# Side-chain preferences at a nanobody interface with a BrnT family toxin

The surface of the BrnT family toxin covered by the nanobody comprised several β-strands and the helices and loops beside them, presenting a mixture of aliphatic, aromatic and charged side chains.

Target sequence: MAKARFEWDSEKDQDNQKKHGVSFASAQFSFTDPNRVIAEDLSHSGTEKRYYCFGRVRDGILTVRFTYRGQVIRIFGAGYWRKGRQIYEQENKIHKRASRKIKDRY

Starting nanobody sequence: QVQLQESGGGLVQPGGSLRLSCAASGFTFDLYQMSWVRQAPGEGREWVSSIDGFSGRTYYADSVKGRFTIARDNVKNTLYLLMDSLKSDDTAVYYCARYDVIRHRYSWGQGTQVTVSS

Residues were numbered sequentially along each chain, without an antibody numbering scheme. All structures and all gains or losses in binding were predicted by computation, and none was checked experimentally. Each variant was made from, and compared with, the best design up to that point, termed the working design.

## The CDR loops and the strand surface

The first variant combined F54L in CDR2 with V101I in CDR3, and its predicted affinity was essentially unchanged. Both mutations preserved hydrophobic character. Neither this variant nor the starting nanobody could be placed reliably on the target, so contacts could not be compared, and the starting sequence remained the working design.

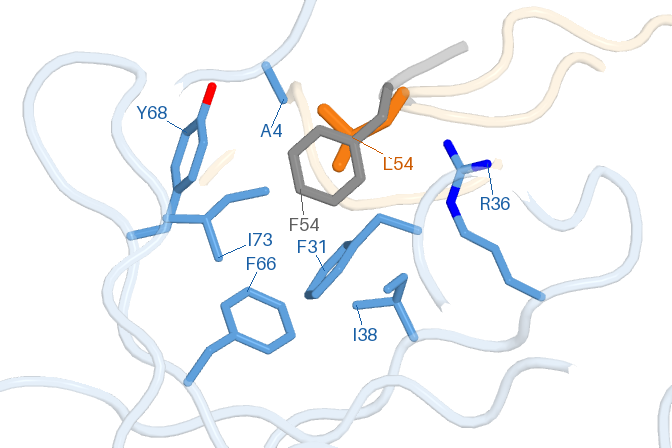
F54L near target F31, R36, Y68 and I73, with the old side chain in gray, the new one in orange and target residues in blue. Dashes in these pictures mark polar contacts in a single prediction; the text goes by what most predictions agree on, which may be fewer bonds.

Pairing S55P with V101W decreased predicted affinity, and neither was kept. Proline restricts the backbone and tryptophan needs far more room than valine, but the binding geometry was still uncertain and offered no explanation.

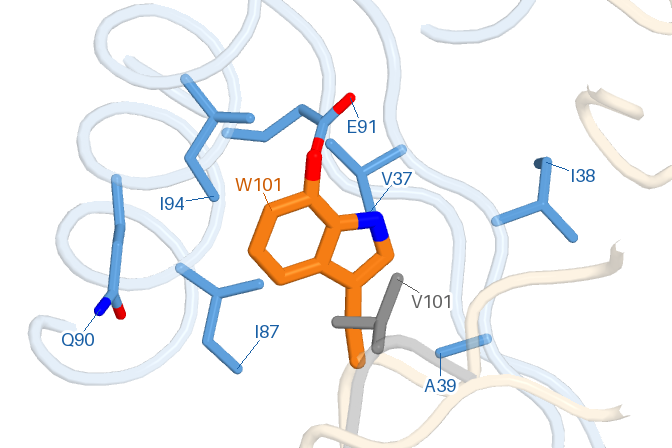
V101W beside target V37, A39, I87 and E91.

The CDR1 mutation Y32F increased predicted affinity and was carried forward. The complex now had a well-defined arrangement, in which binder F32 lay against target I38, A39 and Y51. Since the only difference was the loss of a hydroxyl, this largely nonpolar strand patch appeared to prefer a ring with no polar group to bury.

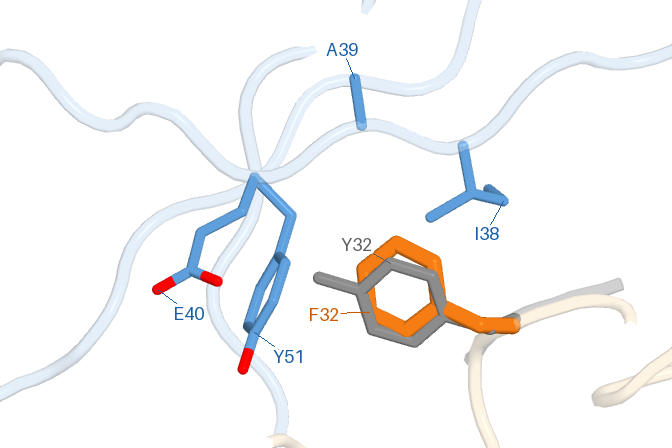
Y32F among target I38, A39, E40 and Y51.

Introduced together in CDR3, Y99R and I102L produced a large increase in predicted affinity, and both entered the working design. Binder Y99 had rested on target H95, whereas R99 lay against target E91 and formed a salt bridge with it. Binder I102 had contacted target A39, while L102 also reached L42 and Y52. Charge pairing and fuller hydrophobic packing were both plausible contributors, although this variant could not separate them.

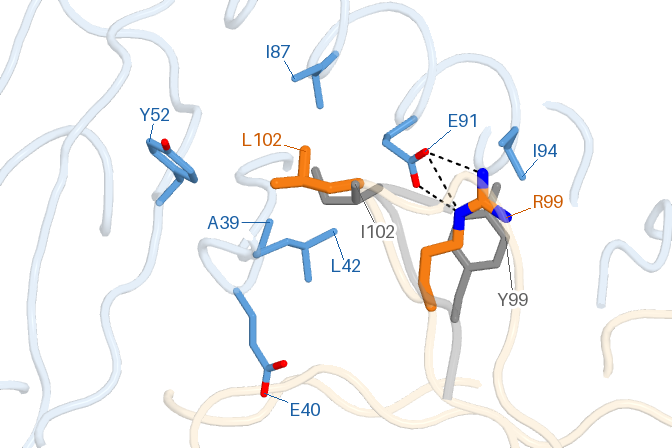
I102L and Y99R with target A39, L42, Y52 and E91.

## The CDR2 margin and the surroundings of CDR3

G56K made no appreciable difference to predicted affinity and was not adopted. Neither glycine nor lysine held a stable contact with the target, suggesting that this CDR2 position lay outside the main interface. A contact between binder W108 and target Y106 disappeared at no evident cost.

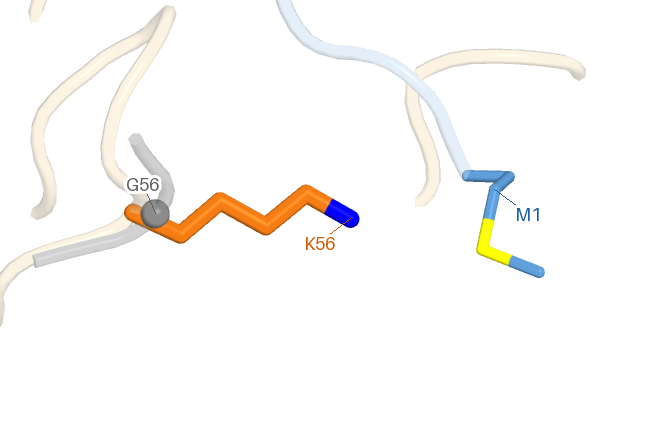
G56K shown with target M1.

When G56Y was combined with the reversion R99Y, predicted affinity decreased sharply, and the pair was discarded. Binder Y56 gained a contact with target M1, while Y99 still lay against target E91 but could not form the salt bridge. Loss of the charge pair was the likelier cause, though a penalty from Y56 could not be excluded.

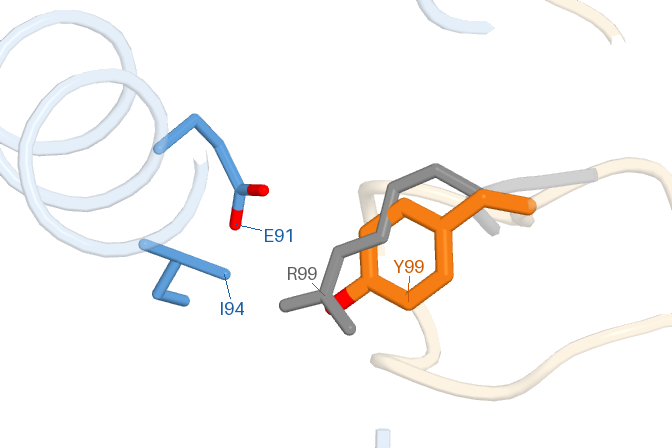
R99Y beside target E91 and I94.

The variant carrying R99W and L102I showed a large decrease in predicted affinity and was set aside. Binder W99 replaced the salt bridge to target E91 with a hydrogen bond and leaned on target R105. Binder I102 retained target A39 and L42 but lost Y52. A neutral donor was probably a poor substitute for arginine, and the β-branched isoleucine may have fitted less well than leucine.

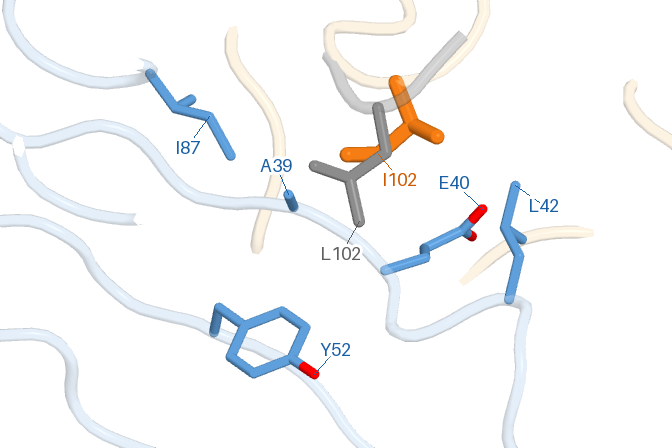
L102I among target A39, L42, Y52 and I87.

On its own, the binder mutation Y106L decreased predicted affinity, so tyrosine was retained. It had made no persistent target contact in the working design, and leucine only grazed target R105. The contacts did not explain the loss; a role for the ring in shaping CDR3 was one possibility.

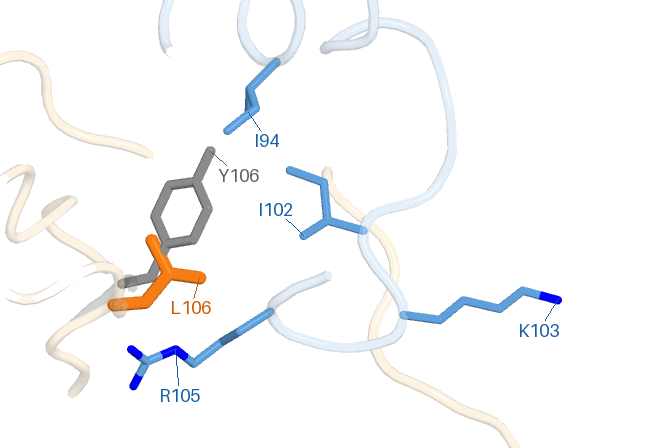
Binder Y106L near target I94, I102, K103 and R105.

With R99K and L102I, predicted affinity decreased, and the working design stayed as it was. Lysine preserved the salt bridge to target E91, while isoleucine contacted target A39 and Y52 but lost L42. New contacts from binder F32, Q33 and D62 to target A39, H95 and A98, respectively, did not compensate. The cost could have come from incomplete packing by isoleucine or from losing the broad, planar guanidinium group of arginine.

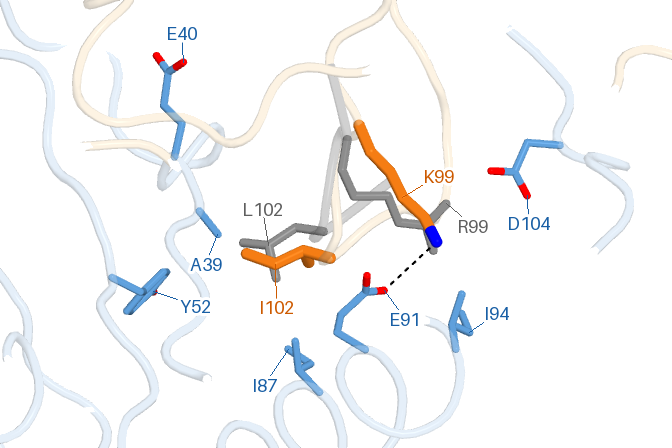
L102I and R99K with target A39, Y52, I87 and E91.

R98Y left predicted affinity about level and was not taken forward. Binder R98 had formed a salt bridge with target E40, whereas tyrosine found no lasting partner. Elsewhere, binder F32 gained contact with target A39, and binder F54 with target A4. Either these gains offset the loss or this salt bridge contributed little.

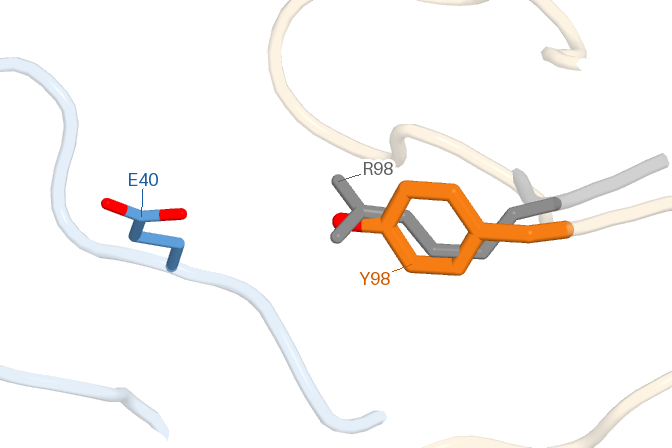
R98Y beside target E40.

## The patch around target Y68 and the helix bearing E91

D30E and F54L together increased predicted affinity, and both were carried forward. Binder E30 remained against target Y68 but lacked the hydrogen bond that aspartate had made to it. Binder F54 had packed against target F31, Y68 and I73, whereas L54 only brushed these residues, along with A2 and R36. Binder F32 also gained contact with target A39. The looser contacts at the mutated sites did not readily explain the improvement, and neither mutation could be credited alone.

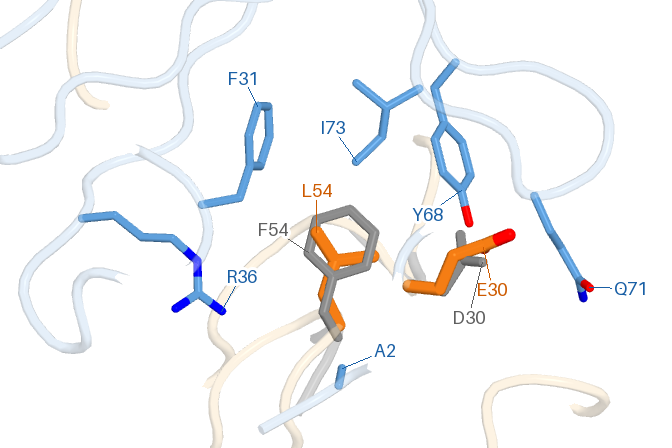
F54L and D30E with target F31, R36, Y68 and I73.

The single mutation R99T caused a steep decrease in predicted affinity and was rejected. The short, neutral threonine scarcely reached target E91 and formed no salt bridge, and a new contact between binder Y106 and target Y106 did not make up the difference. By isolating position 99, this variant gave the clearest support for a long, positively charged side chain there.

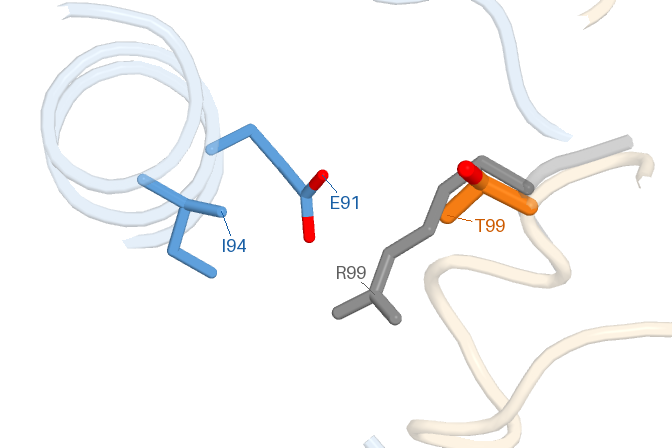
R99T beside target E91 and I94.

Combining L54I with R98T decreased predicted affinity, and neither was retained. Binder I54 made glancing contacts much as leucine had, losing target Y68 and adding M1 and A4. T98 gave up the salt bridge to target E40, while binder Y106 again met target Y106. Because tyrosine had been tolerated at position 98, the missing bridge alone was an unconvincing explanation; β-branching at either site may have mattered.

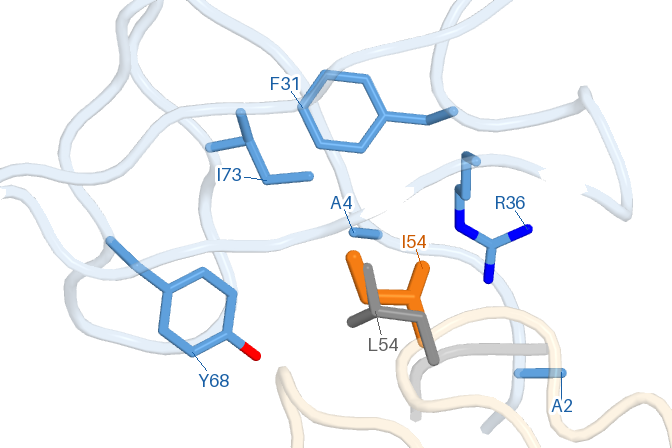
L54I near target A2, A4, F31, R36, Y68 and I73.

L31W in CDR1 greatly decreased predicted affinity, and leucine was kept. Binder L31 had nestled against target Y51, F66 and Y68. Tryptophan retained these partners and added I38, but the nanobody moved on the target. Binder T28 lost its hydrogen bond to target Y51, and both T28 and E30 left target Y68, while binder W47 met target R100 and binder L54 met target P34 and R36. The indole was probably too bulky to fit without displacing its neighbours.

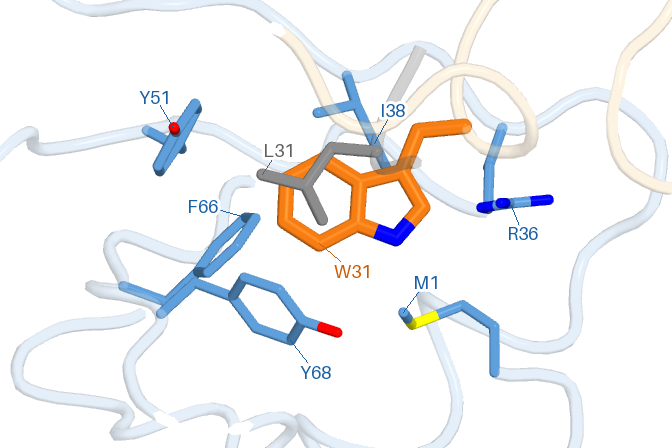
Binder L31W among target I38, Y51, F66 and Y68.

For L54I paired with R99K, the decrease in predicted affinity was large, and the variant was dropped. Lysine still formed a salt bridge with target E91, and I54 exchanged the light contacts of leucine for packing against target A2. Binder R57 gained a hydrogen bond to target N35, but the backbone of binder G53 lost its bond to target R36, and binder V101 and L102 lost target A39 and L42, respectively. Preserving the charge pair thus seemed insufficient when the surrounding contacts loosened.

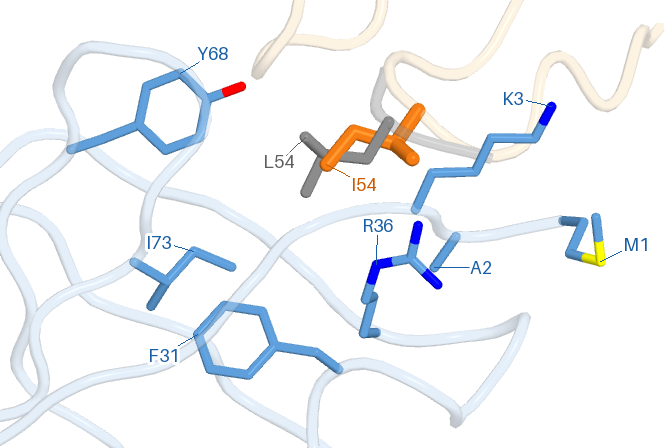
L54I shown with target A2, F31, R36 and I73.

E30D with L54I gave no clear change in predicted affinity, leaving the working design in place. Binder D30 regained the hydrogen bond to target Y68, and I54, like leucine, skimmed target F31, R36 and I73. Unless the two effects cancelled, isoleucine was tolerated at position 54, which pointed tentatively to R98T and R99K as the costly mutations in its earlier pairings.

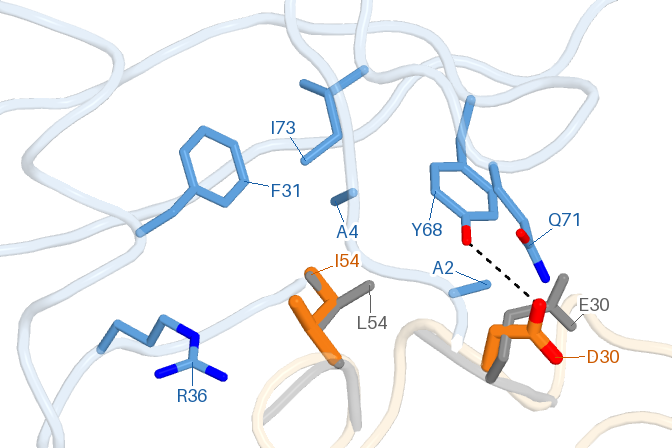
L54I and E30D with target F31, R36, Y68 and I73.

## The region around target A39 and E40

Making F32R alongside V101I decreased predicted affinity markedly, and neither was adopted. Binder F32 had covered target I38, A39, E40 and Y51, and arginine traded this packing for a salt bridge to E40. Binder I101 kept the contacts of valine with target V37, A39 and E91. Binder L54 gained target I38, while G53 lost its hydrogen bond to target R36. Removal of the aromatic ring was the more probable cause, with the new charge pair unable to replace it.

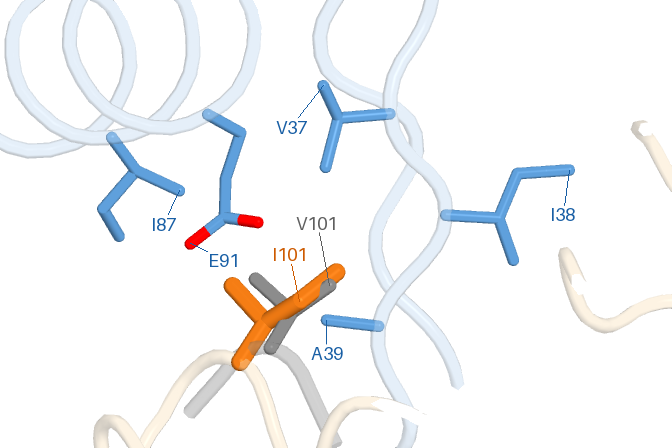
V101I beside target V37, A39, I87 and E91.

F32D and L54V together brought a large decrease in predicted affinity and were discarded. The nanobody could no longer be positioned with confidence, so no new contacts could be assigned. Aspartate would plausibly have removed the packing of binder F32 and placed a negative charge near target E40, although shortening the lightly engaged L54 may also have contributed.

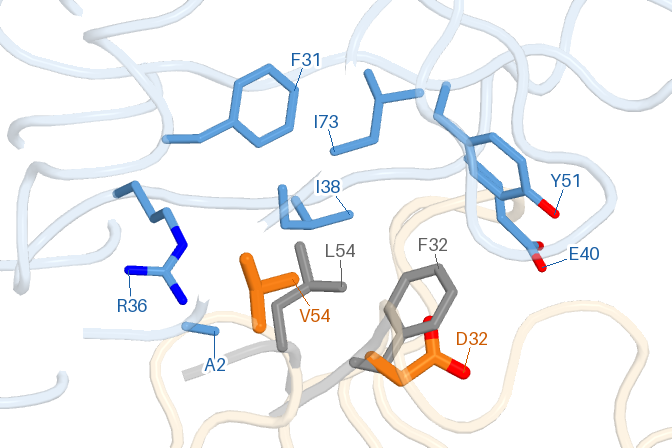
L54V and F32D, laid onto the pose of the working design, with target F31, R36, I38, E40 and Y51.

With the binder mutations L102H and R105F, predicted affinity decreased substantially, and the working design was retained. Histidine kept target L42 and formed a hydrogen bond to the backbone of target E40, but lost the contacts of leucine with A39 and Y52. Binder R105 had lightly touched target D104, R105 and Y106, whereas F105 grazed only Y106. A polar ring probably suited the hydrophobic site poorly, though the lost charge at binder position 105 could have added to the cost.

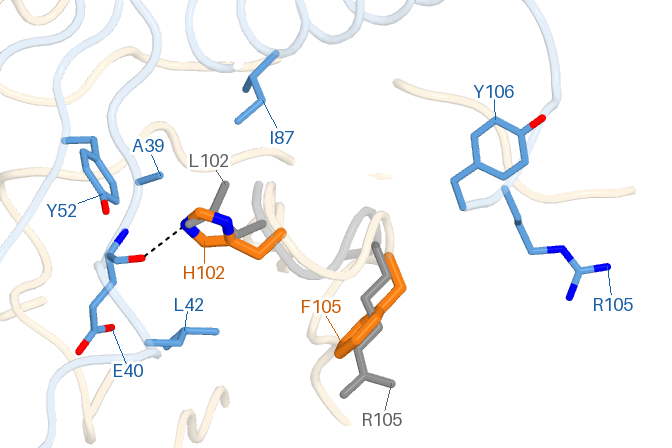
Binder L102H and R105F with target A39, E40, L42, Y52 and Y106.

## The interface as a whole

The best design overall carried D30E, Y32F, F54L, Y99R and I102L. Its interface was modelled with confidence, and its predicted affinity was far higher than that of the starting nanobody.

Final nanobody sequence: QVQLQESGGGLVQPGGSLRLSCAASGFTFELFQMSWVRQAPGEGREWVSSIDGLSGRTYYADSVKGRFTIARDNVKNTLYLLMDSLKSDDTAVYYCARRDVLRHRYSWGQGTQVTVSS

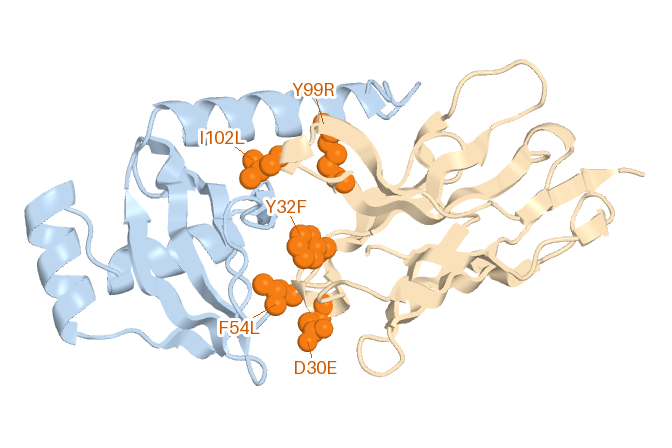
The final complex, with the target in pale blue, the binder in pale orange and the side chains that differ from the start as orange spheres.

In this complex, binder G53 and S55 formed hydrogen bonds with target R36, and binder R57 and Y59 engaged target P34. Framework residues V37, R45 and W47, together with binder Y106, met target I102, while binder E43 paired with target K101. The framework contacts were not tested by mutation.

Taken together, the predictions favored a binder that covered the target strands with well-fitted nonpolar side chains: phenylalanine at position 32 over target I38, A39 and Y51, and leucine at 31 against target Y51, F66 and Y68. They also favored arginine at 99 opposite target E91 and, on the evidence of paired mutations only, leucine at 102 spanning target A39, L42 and Y52. Tyrosine was preferred to leucine at binder position 106, while positions 30, 54, 56 and 98 each tolerated some substitution. The changes to avoid were tryptophan at 31, polar or charged groups at 32 and probably 102, and replacement of arginine at 99, apparently even by lysine. An added salt bridge or hydrogen bond did not rescue predicted affinity in variants that gave up hydrophobic packing at positions 32 or 102.